Side-chain replacements in a minibinder against a Bdellovibrio bis(5'-nucleosyl)-tetraphosphatase

Target, bis(5'-nucleosyl)-tetraphosphatase (asymmetrical): MKSNVLSAGVIPFLNEKPLRFLLLRSYNYWDFPKGEVEEGEDPFLAAQRELKEETGLEPYKFPFKKEFIETEPYGKGKVARYYIAEMNTDKVVLGINEELGRPEHQQYKWMTYEEALEVTVPRLQRVLKWVNAKLS

Starting binder, 69 residues: MPNLSPEEFEAIKAKAEAQAEEVVEEMEAKYGPLSPEKYAEAKAKAKIILMLMIIYPNEYEPDELDDLN

Here is the predicted structure of the unmutated complex.
């Protein structure tokens, strides 16, 4: 029996020149806001819930609606799904994970595409290339 | 496993050690002091995970730290 754990997240962007994408840092790792889809939960709603919990942001609009990209399976069978959302504010309030007793993320940054490519792992560079192509 | 020089490996160990200290100190701030034995156990586990995140960054992410306690 093969089962992957699905996480869902949002790629938040500001429609500026150049475009800026929100990334969050936890220790040595930069990623978009995301978290595990709960049992019975719609992944699209899970992505928005995690965006709100981790950053305080709510999407202004989804220019590609429910279209998404998924990573290849990684680690012990994890898959991450990402939706694209435009933001109308750059104000972020990083969330704290009360159950773990520690912040989930230490830093946030609104990055250009090129900046994001420099700091993300290959799995996320593929996601960034997809987003960049969709928004160009 | 990537080919690492002894210098690179020592740098990775040192970085992971400092970050593991941060992880366990954050746990203690939230839940109170751990016994010396539990502190050492949590720190050792966190260090291994943090090293894996540096060595195999495409495979390991911070959620591996979620179950230290």
């Amino acid at each position: 029996m093969k089962s992957n754990v699905l996480s869902a997240g949002v790629i938040p962007f500001l429609n500026e020149k150049p475009l800026r994408f929100l990334l969050l840092r936890s220790y040595n790792y930069w990623d978009f806001p995301k978290g595990e889809v709960e049992e019975g939960e719609d992944p699209f709603l899970a992505a928005q819930r995690e965006l709100k919990e981790e950053t305080g942001l709510e999407p202004y609009k989804f220019p590609f609606k429910k279209e998404f990209i998924e990573t290849e399976p990684y680690g012990k069978g994890k898959v991450a799904r990402y939706y694209i959302a435009e933001m109308n504010t750059d104000k972020v309030v990083l969330g704290i994970n009360e159950e773990l007793g520690r912040p989930e993320h230490q830093q946030y940054k609104w990055m250009t595409y090129e900046e994001a490519l420099e700091v993300t792992v290959p799995r996320l560079q593929r996601v960034l290339k997809w987003v960049n192509a969709k928004l160009s | 496993m990537p080919n690492l020089s002894p210098e690179e490996f020592e740098a990775i160990k040192a970085k992971a050690e400092a970050q593991a200290e941060e992880v366990v100190e954050e746990m203690e701030a939230k839940y109170g002091p751990l016994s010396p034995e539990k502190y050492a156990e949590a720190k050792a586990k966190a260090k291994i995970i943090l090293m894996l995140m540096i060595i195999y960054p495409n495979e390991y992410e911070p959620d591996e730290l979620d179950d230290l306690n």

The target site combined aromatic residues (Tyr27, Tyr29, Tyr74), basic residues (Lys34, Lys78, Arg123) and a loop around Leu100. The binder approached it with two helices and a C-terminal loop. All structures and binding outcomes were computational estimates, and none was measured.

(1) Variant p.Tyr60Arg replaced a binder loop residue that only grazed target Tyr29. Relative to the running best, initially the starting design, predicted binding deteriorated. Arg60 brushed target Tyr29 and Arg123, and the binder shifted, losing hydrogen bonds to target Tyr27 and Asn28. Such slight direct contact suggested an effect through loop shape.

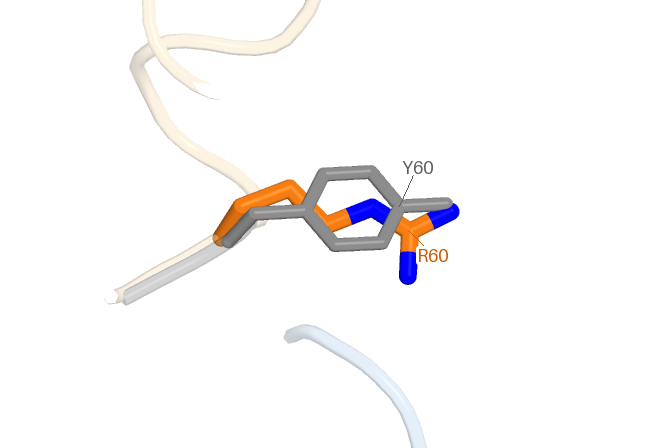
Close-up of p.Tyr60Arg, with old side chains gray, new ones orange and target residues blue throughout, although none of the latter is near enough to appear here. Each close-up shows one of several predicted models, with close polar atoms joined by dashes; the text follows the consensus of the predictions, so the two can differ.

(2) Variant p.Glu61Met removed a loop carboxylate that formed salt bridges with target Lys34 and Lys78 and hydrogen bonds with Tyr29 and Tyr74, close to the acidic Asp31. Predicted affinity was lower than that of the running best. Met61 retained only packing against target Tyr74, and the binder moved. Losing the polar network apparently outweighed any relief of repulsion from target Asp31.

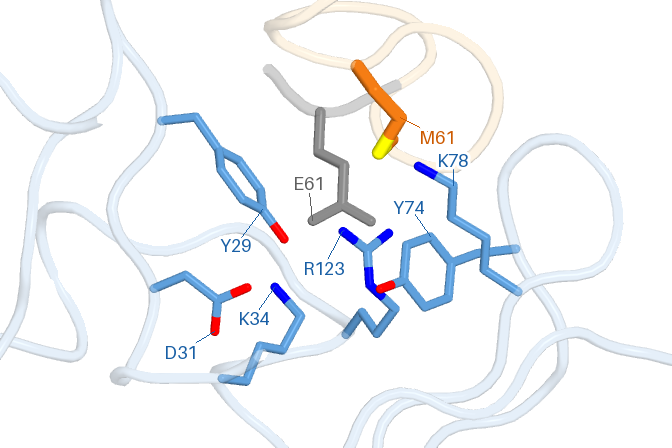
p.Glu61Met among target Tyr29, Asp31, Lys34, Tyr74 and Lys78.

(3) Variant p.Gln19Ser shortened a first-helix residue that rested on target Tyr27 and hydrogen-bonded to Asn28. This binder was predicted to hold the target less well than the running best. Serine, probably too short, hardly reached either residue, and binder Lys15 also lost its hydrogen bond to target Asn28.

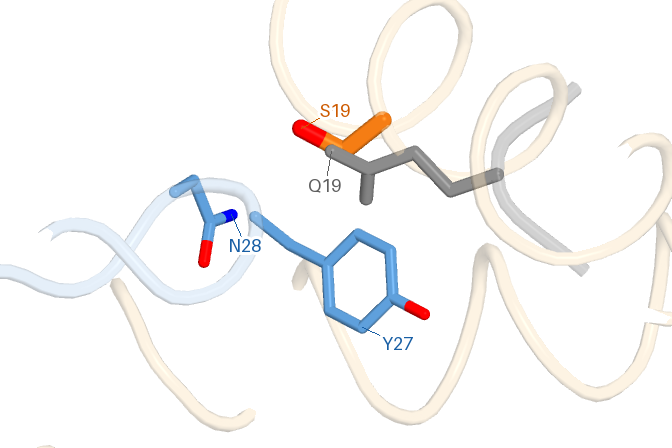
p.Gln19Ser beside target Tyr27 and Asn28.

(4) Variant p.Pro62His replaced a loop proline lying against target Ser26 and Tyr29. It underperformed the running best in the prediction. His62 kept the contact with target Ser26 and hydrogen-bonded to Glu104, but left Tyr29. The new bond may not have compensated for proline's packing and backbone restraint.

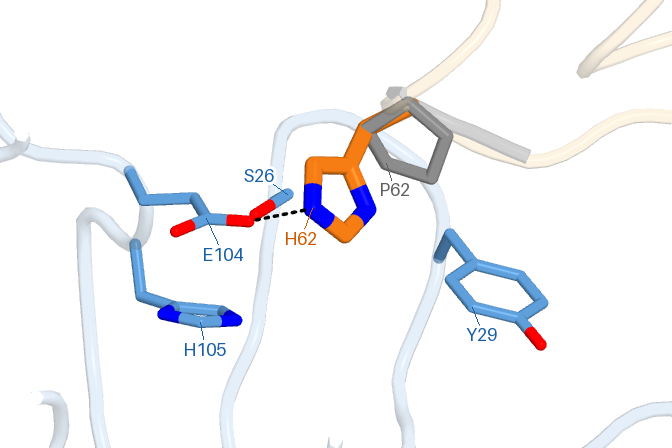
p.Pro62His with target Ser26, Tyr29, Glu104 and His105.

(5) Variant p.Asn58Gln lengthened a loop residue that packed against target Pro122 and Arg123 and hydrogen-bonded to Arg123 through both backbone and side chain. Its modelled binding fell short of the running best. Gln58 lost the packing on target Arg123 and the hydrogen bond to that residue's backbone, suggesting that the extra methylene misplaced the amide.

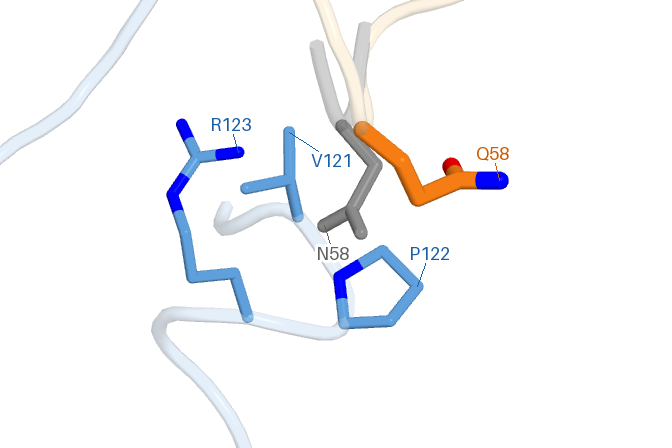
p.Asn58Gln beside target Val121, Pro122 and Arg123.

(6) Variant p.Gln19His put a ring in place of the glutamine contacting target Tyr27 and Asn28. Predicted binding declined relative to the running best. His19 packed against both and hydrogen-bonded to target Arg25. As with serine, however, binder positions 15 and 19 lost their hydrogen bonds to target Asn28, a plausible common cause.

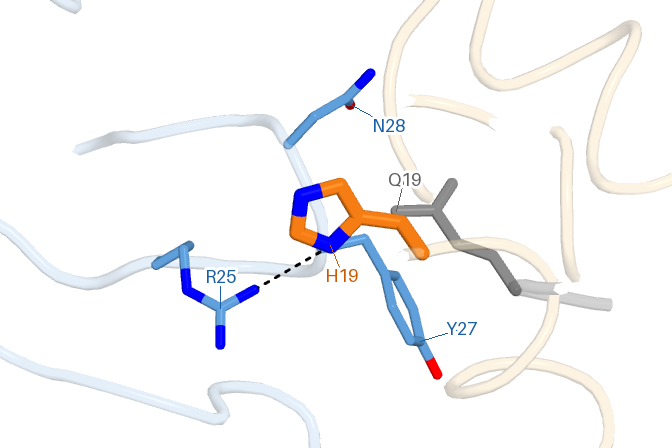
p.Gln19His with target Arg25, Tyr27 and Asn28.

(7) Variant p.Glu59Pro replaced a loop residue hydrogen-bonded to the backbone of target Gly75. Expected affinity was far below that of the running best, and no reliable bound arrangement emerged. Proline could not supply that side-chain bond and may also have distorted the loop.

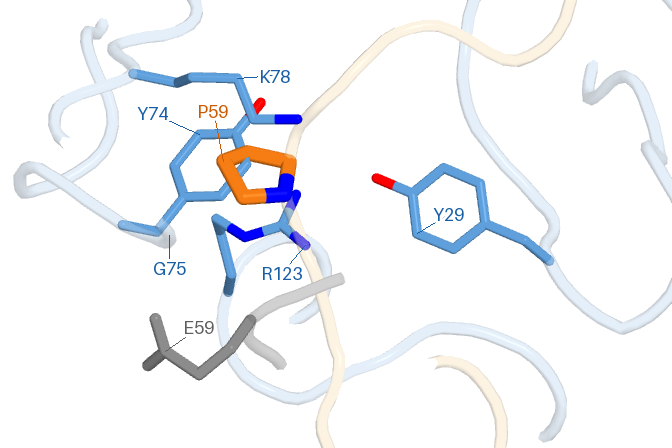
p.Glu59Pro in superimposed designs, near target Tyr29, Tyr74, Gly75, Lys78 and Arg123.

(8) Variant p.Lys30Arg exchanged a first-helix lysine that lay against target Glu98 and Gly101. The binder was predicted to hold the target about as well as the running best. Arg30 rested on target Leu100, while binder Tyr31 lost that contact, in what appeared to be an even trade. Lysine was retained.

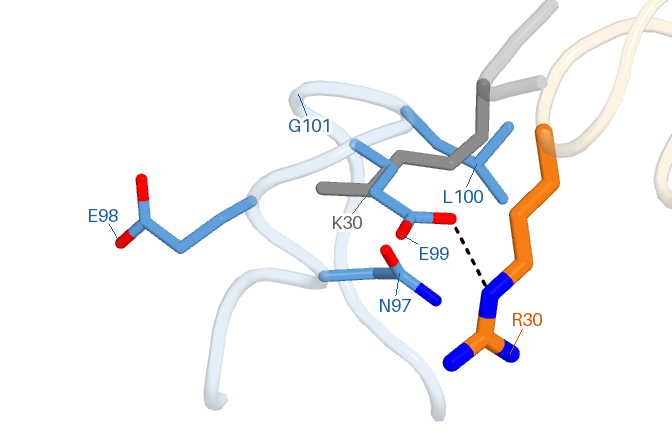
p.Lys30Arg along the target loop from Asn97 to Gly101.

(9) Variant p.Asp63Leu removed a loop carboxylate that paired with target Lys78 but lay near the like-charged Glu36. It underperformed the running best by a large predicted margin, and its placement on the target was uncertain. Leucine could form no salt bridge and probably suited this charged surface poorly.

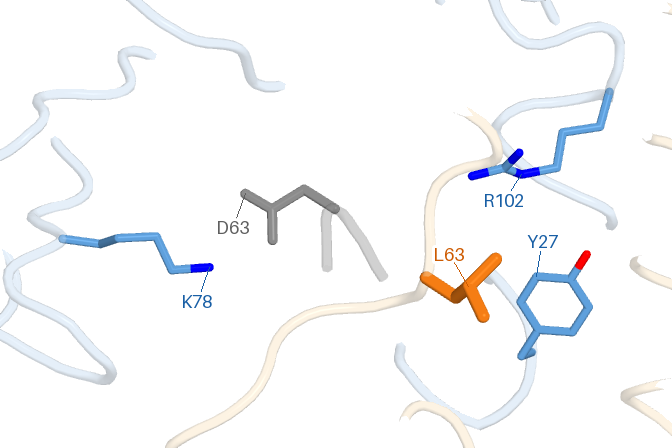
p.Asp63Leu in superimposed designs, near target Tyr27, Lys78 and Arg102.

(10) Variant p.Asn58Asp introduced a charge at the residue contacting target Pro122 and Arg123. It roughly matched the running best in modelled binding. Asp58 preserved asparagine's contacts and added a salt bridge to target Arg123. Together with the glutamine result, this suggested that length mattered more than charge. Asparagine was retained.

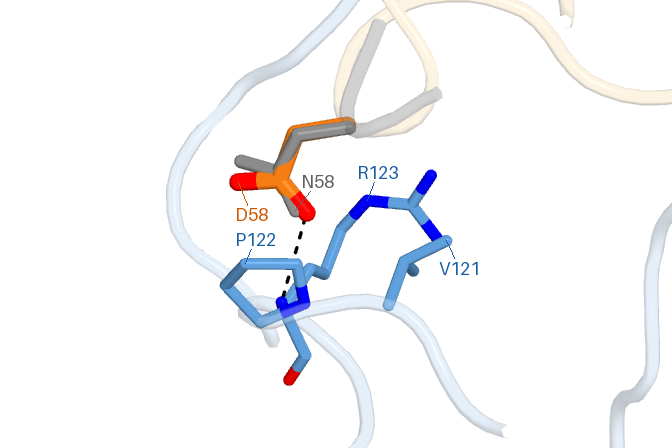
p.Asn58Asp beside target Val121, Pro122 and Arg123.

(11) Variant p.Leu65Lys replaced a loop leucine that packed on target Tyr27 and whose backbone hydrogen-bonded to Arg102. Predicted binding improved greatly, and this variant became the running best. Lys65 itself made no lasting target contact, but the binder settled differently. Binder Glu26 paired with target Arg25 and binder Lys30 hydrogen-bonded to the backbone of target Gln106, while binder Lys15 and Gln19 lost their contacts with target Asn28 and Tyr27, respectively. The benefit probably came from repositioning, although the Arg25 salt bridge had also appeared with p.Tyr60Arg and could not explain it alone.

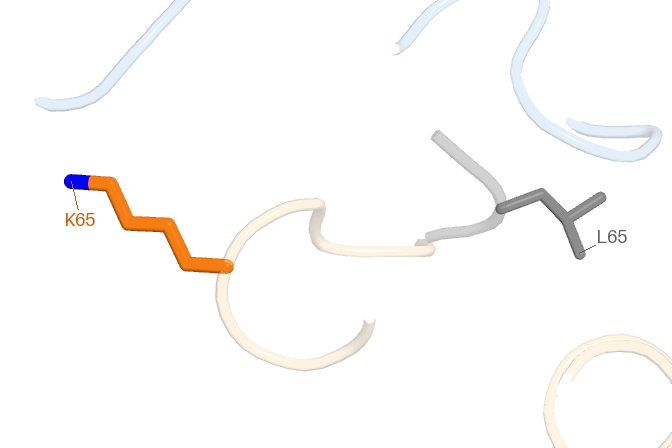
p.Leu65Lys in superimposed designs, with no target residue near enough to draw.

(12) Variant p.Tyr60Ile, built on the Lys65 design, replaced a tyrosine that now skimmed target Tyr29 and Arg123. Predicted affinity was lower than that of the running best. Ile60 only brushed target Tyr29, and binder Met53 lost its packing on target Asn28. As with arginine, the direct contacts did not explain the decline.

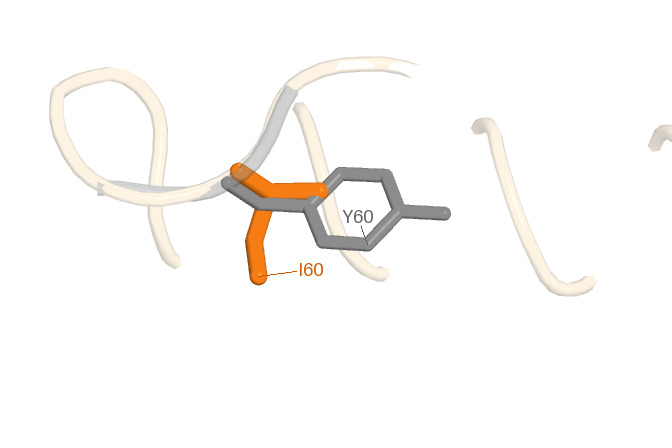
p.Tyr60Ile, with no target residue near enough to draw.

(13) Variant p.Pro57Asp replaced a loop proline in marginal contact with target Val121. This binder was predicted to hold the target much less well than the running best, and it had no dependable bound position. So small a contact was unlikely to account for the loss, which pointed to a role for proline in shaping the loop.

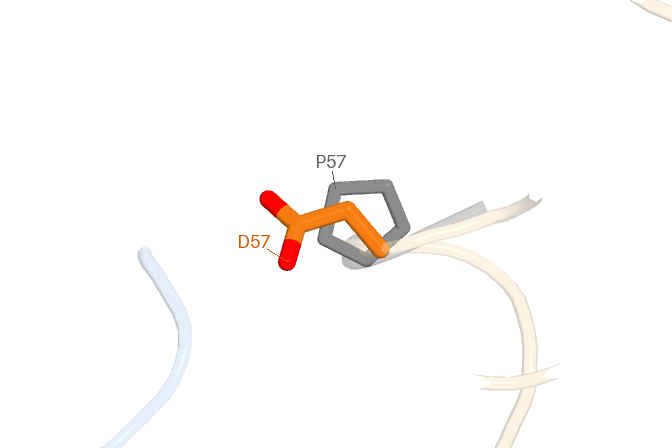
p.Pro57Asp, with no target residue near enough to draw.

(14) Variant p.Glu64Tyr replaced a loop glutamate that, in the repositioned binder, lay against the like-charged target Glu104. It outperformed the running best in the prediction and was carried forward. Tyr64 packed against target Asn97, Glu99, Leu100 and Glu104 and hydrogen-bonded to Glu99, while binder Asp67 gained packing and a hydrogen bond with target Tyr27. The neutral ring probably both relieved repulsion and filled space along this acidic loop.

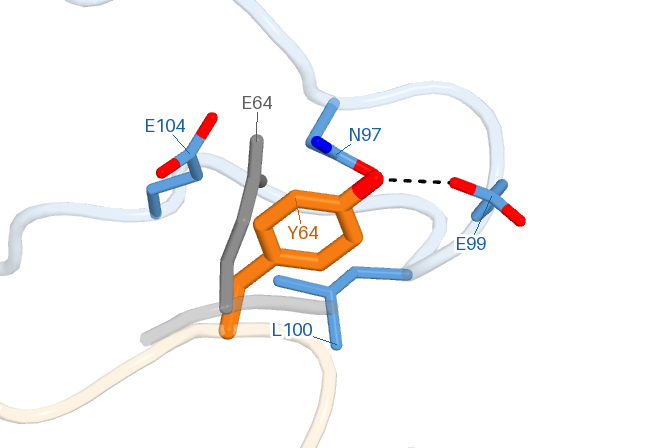
p.Glu64Tyr with target Asn97, Glu99, Leu100 and Glu104.

(15) Variant p.Pro57Ile placed a hydrophobic side chain where proline grazed target Val121. Its modelled binding fell far short of the running best, with no trustworthy placement on the target. Since both charged and nonpolar replacements fared badly, proline's backbone constraint was the likelier requirement.

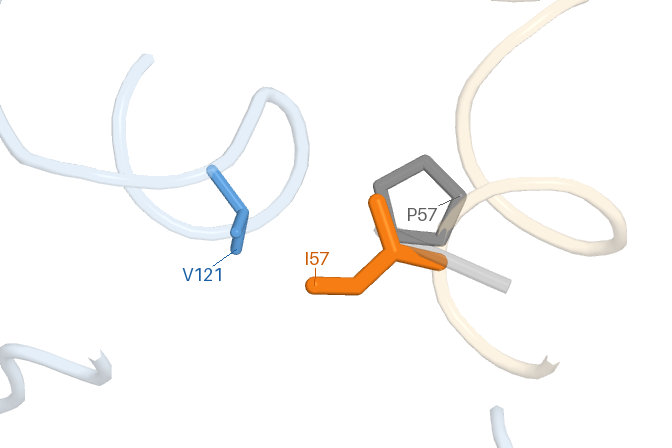
p.Pro57Ile in superimposed designs, beside target Val121.

(16) Variant p.Glu61Asp shortened the carboxylate side chain that bridged target Lys34 and Lys78 and contacted Tyr29 and Tyr74. Relative to the running best, predicted binding deteriorated sharply. Asp61 kept the other contacts but lost target Lys78, and binder Tyr64 lost its hydrogen bond to target Glu99. Charge alone thus seemed insufficient without glutamate's reach.

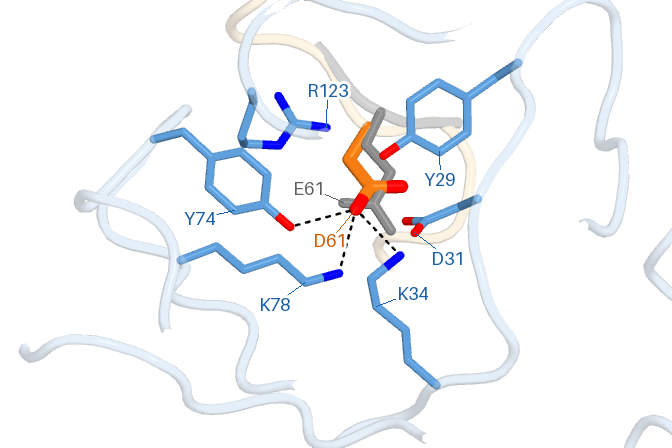
p.Glu61Asp among target Tyr29, Asp31, Lys34, Tyr74 and Lys78.

(17) Variant p.Tyr64Gly removed the ring lying against target Asn97, Glu99, Leu100 and Glu104. Expected affinity was lower than that of the running best. Gly64 scarcely reached target Glu104, binder Asp67 lost its hydrogen bond to target Tyr27, and binder Leu68 left target Glu99. Since glycine was also uncharged, tyrosine probably contributed more than relief of repulsion.

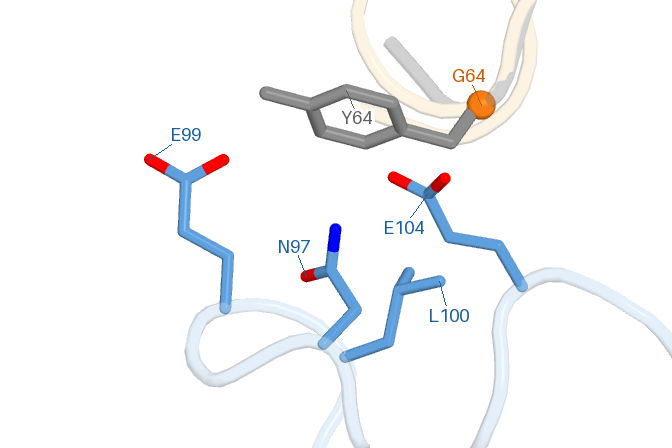
p.Tyr64Gly with target Asn97, Glu99, Leu100 and Glu104.

(18) Variant p.Met1Gln changed the binder's N-terminal residue, which had no persistent target contact. It was predicted to bind about as well as the running best. Gln1 likewise stayed out of the interface, and methionine was retained.

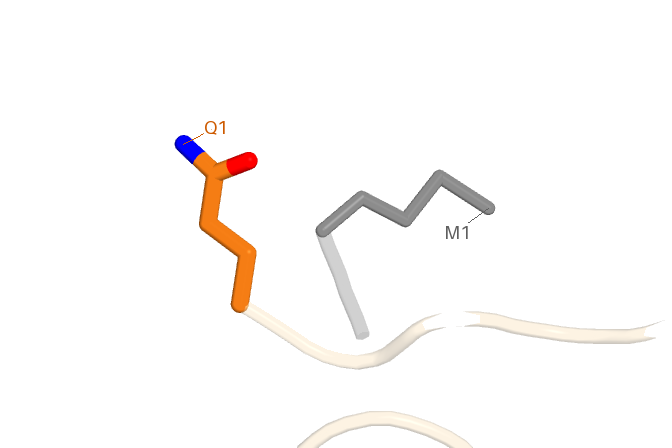
p.Met1Gln in superimposed designs, with no target residue near enough to draw.

The best design overall carried p.Glu64Tyr+p.Leu65Lys. Its interface was modelled with confidence, and its predicted binding was far better than that of the starting design.

Final binder: MPNLSPEEFEAIKAKAEAQAEEVVEEMEAKYGPLSPEKYAEAKAKAKIILMLMIIYPNEYEPDYKDDLN

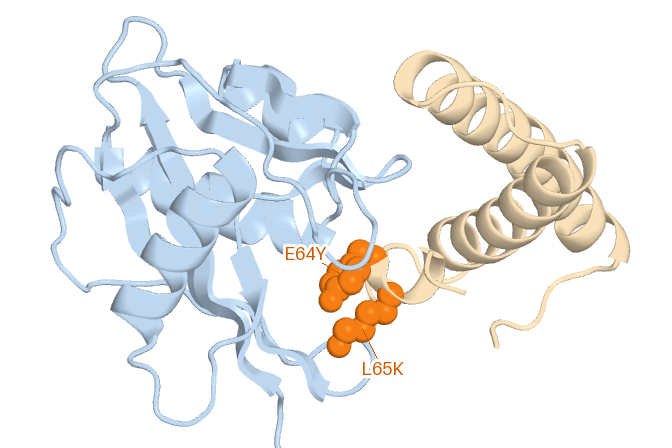
The whole final complex, with the target pale blue, the binder pale orange and the side chains differing from the start as orange spheres.

The predictions favored an interface carried largely by the binder's C-terminal loop. They called for a short Asn or Asp at binder position 58 against target Pro122 and Arg123, a full-length Glu61 reaching target Lys34 and Lys78, and Tyr64 along the target's Asn97 to Glu104 loop. Lys was preferred to Leu at binder position 65, apparently for the placement it allowed. In that placement, binder Val23, Ala46, Ile49, Leu50 and Met53 gave target Tyr27 a nonpolar surface, although these positions were not varied.

The predictions also favored keeping binder Pro57 and Tyr60 despite their slight contacts, along with Glu59, Pro62, Asp63 and Gln19, which were tested only before the binder repositioned. Changes to avoid in the binder were lengthening residue 58, shortening or neutralizing residue 61, introducing proline at 59 or leucine at 63, and leaving position 64 acidic or without a side chain.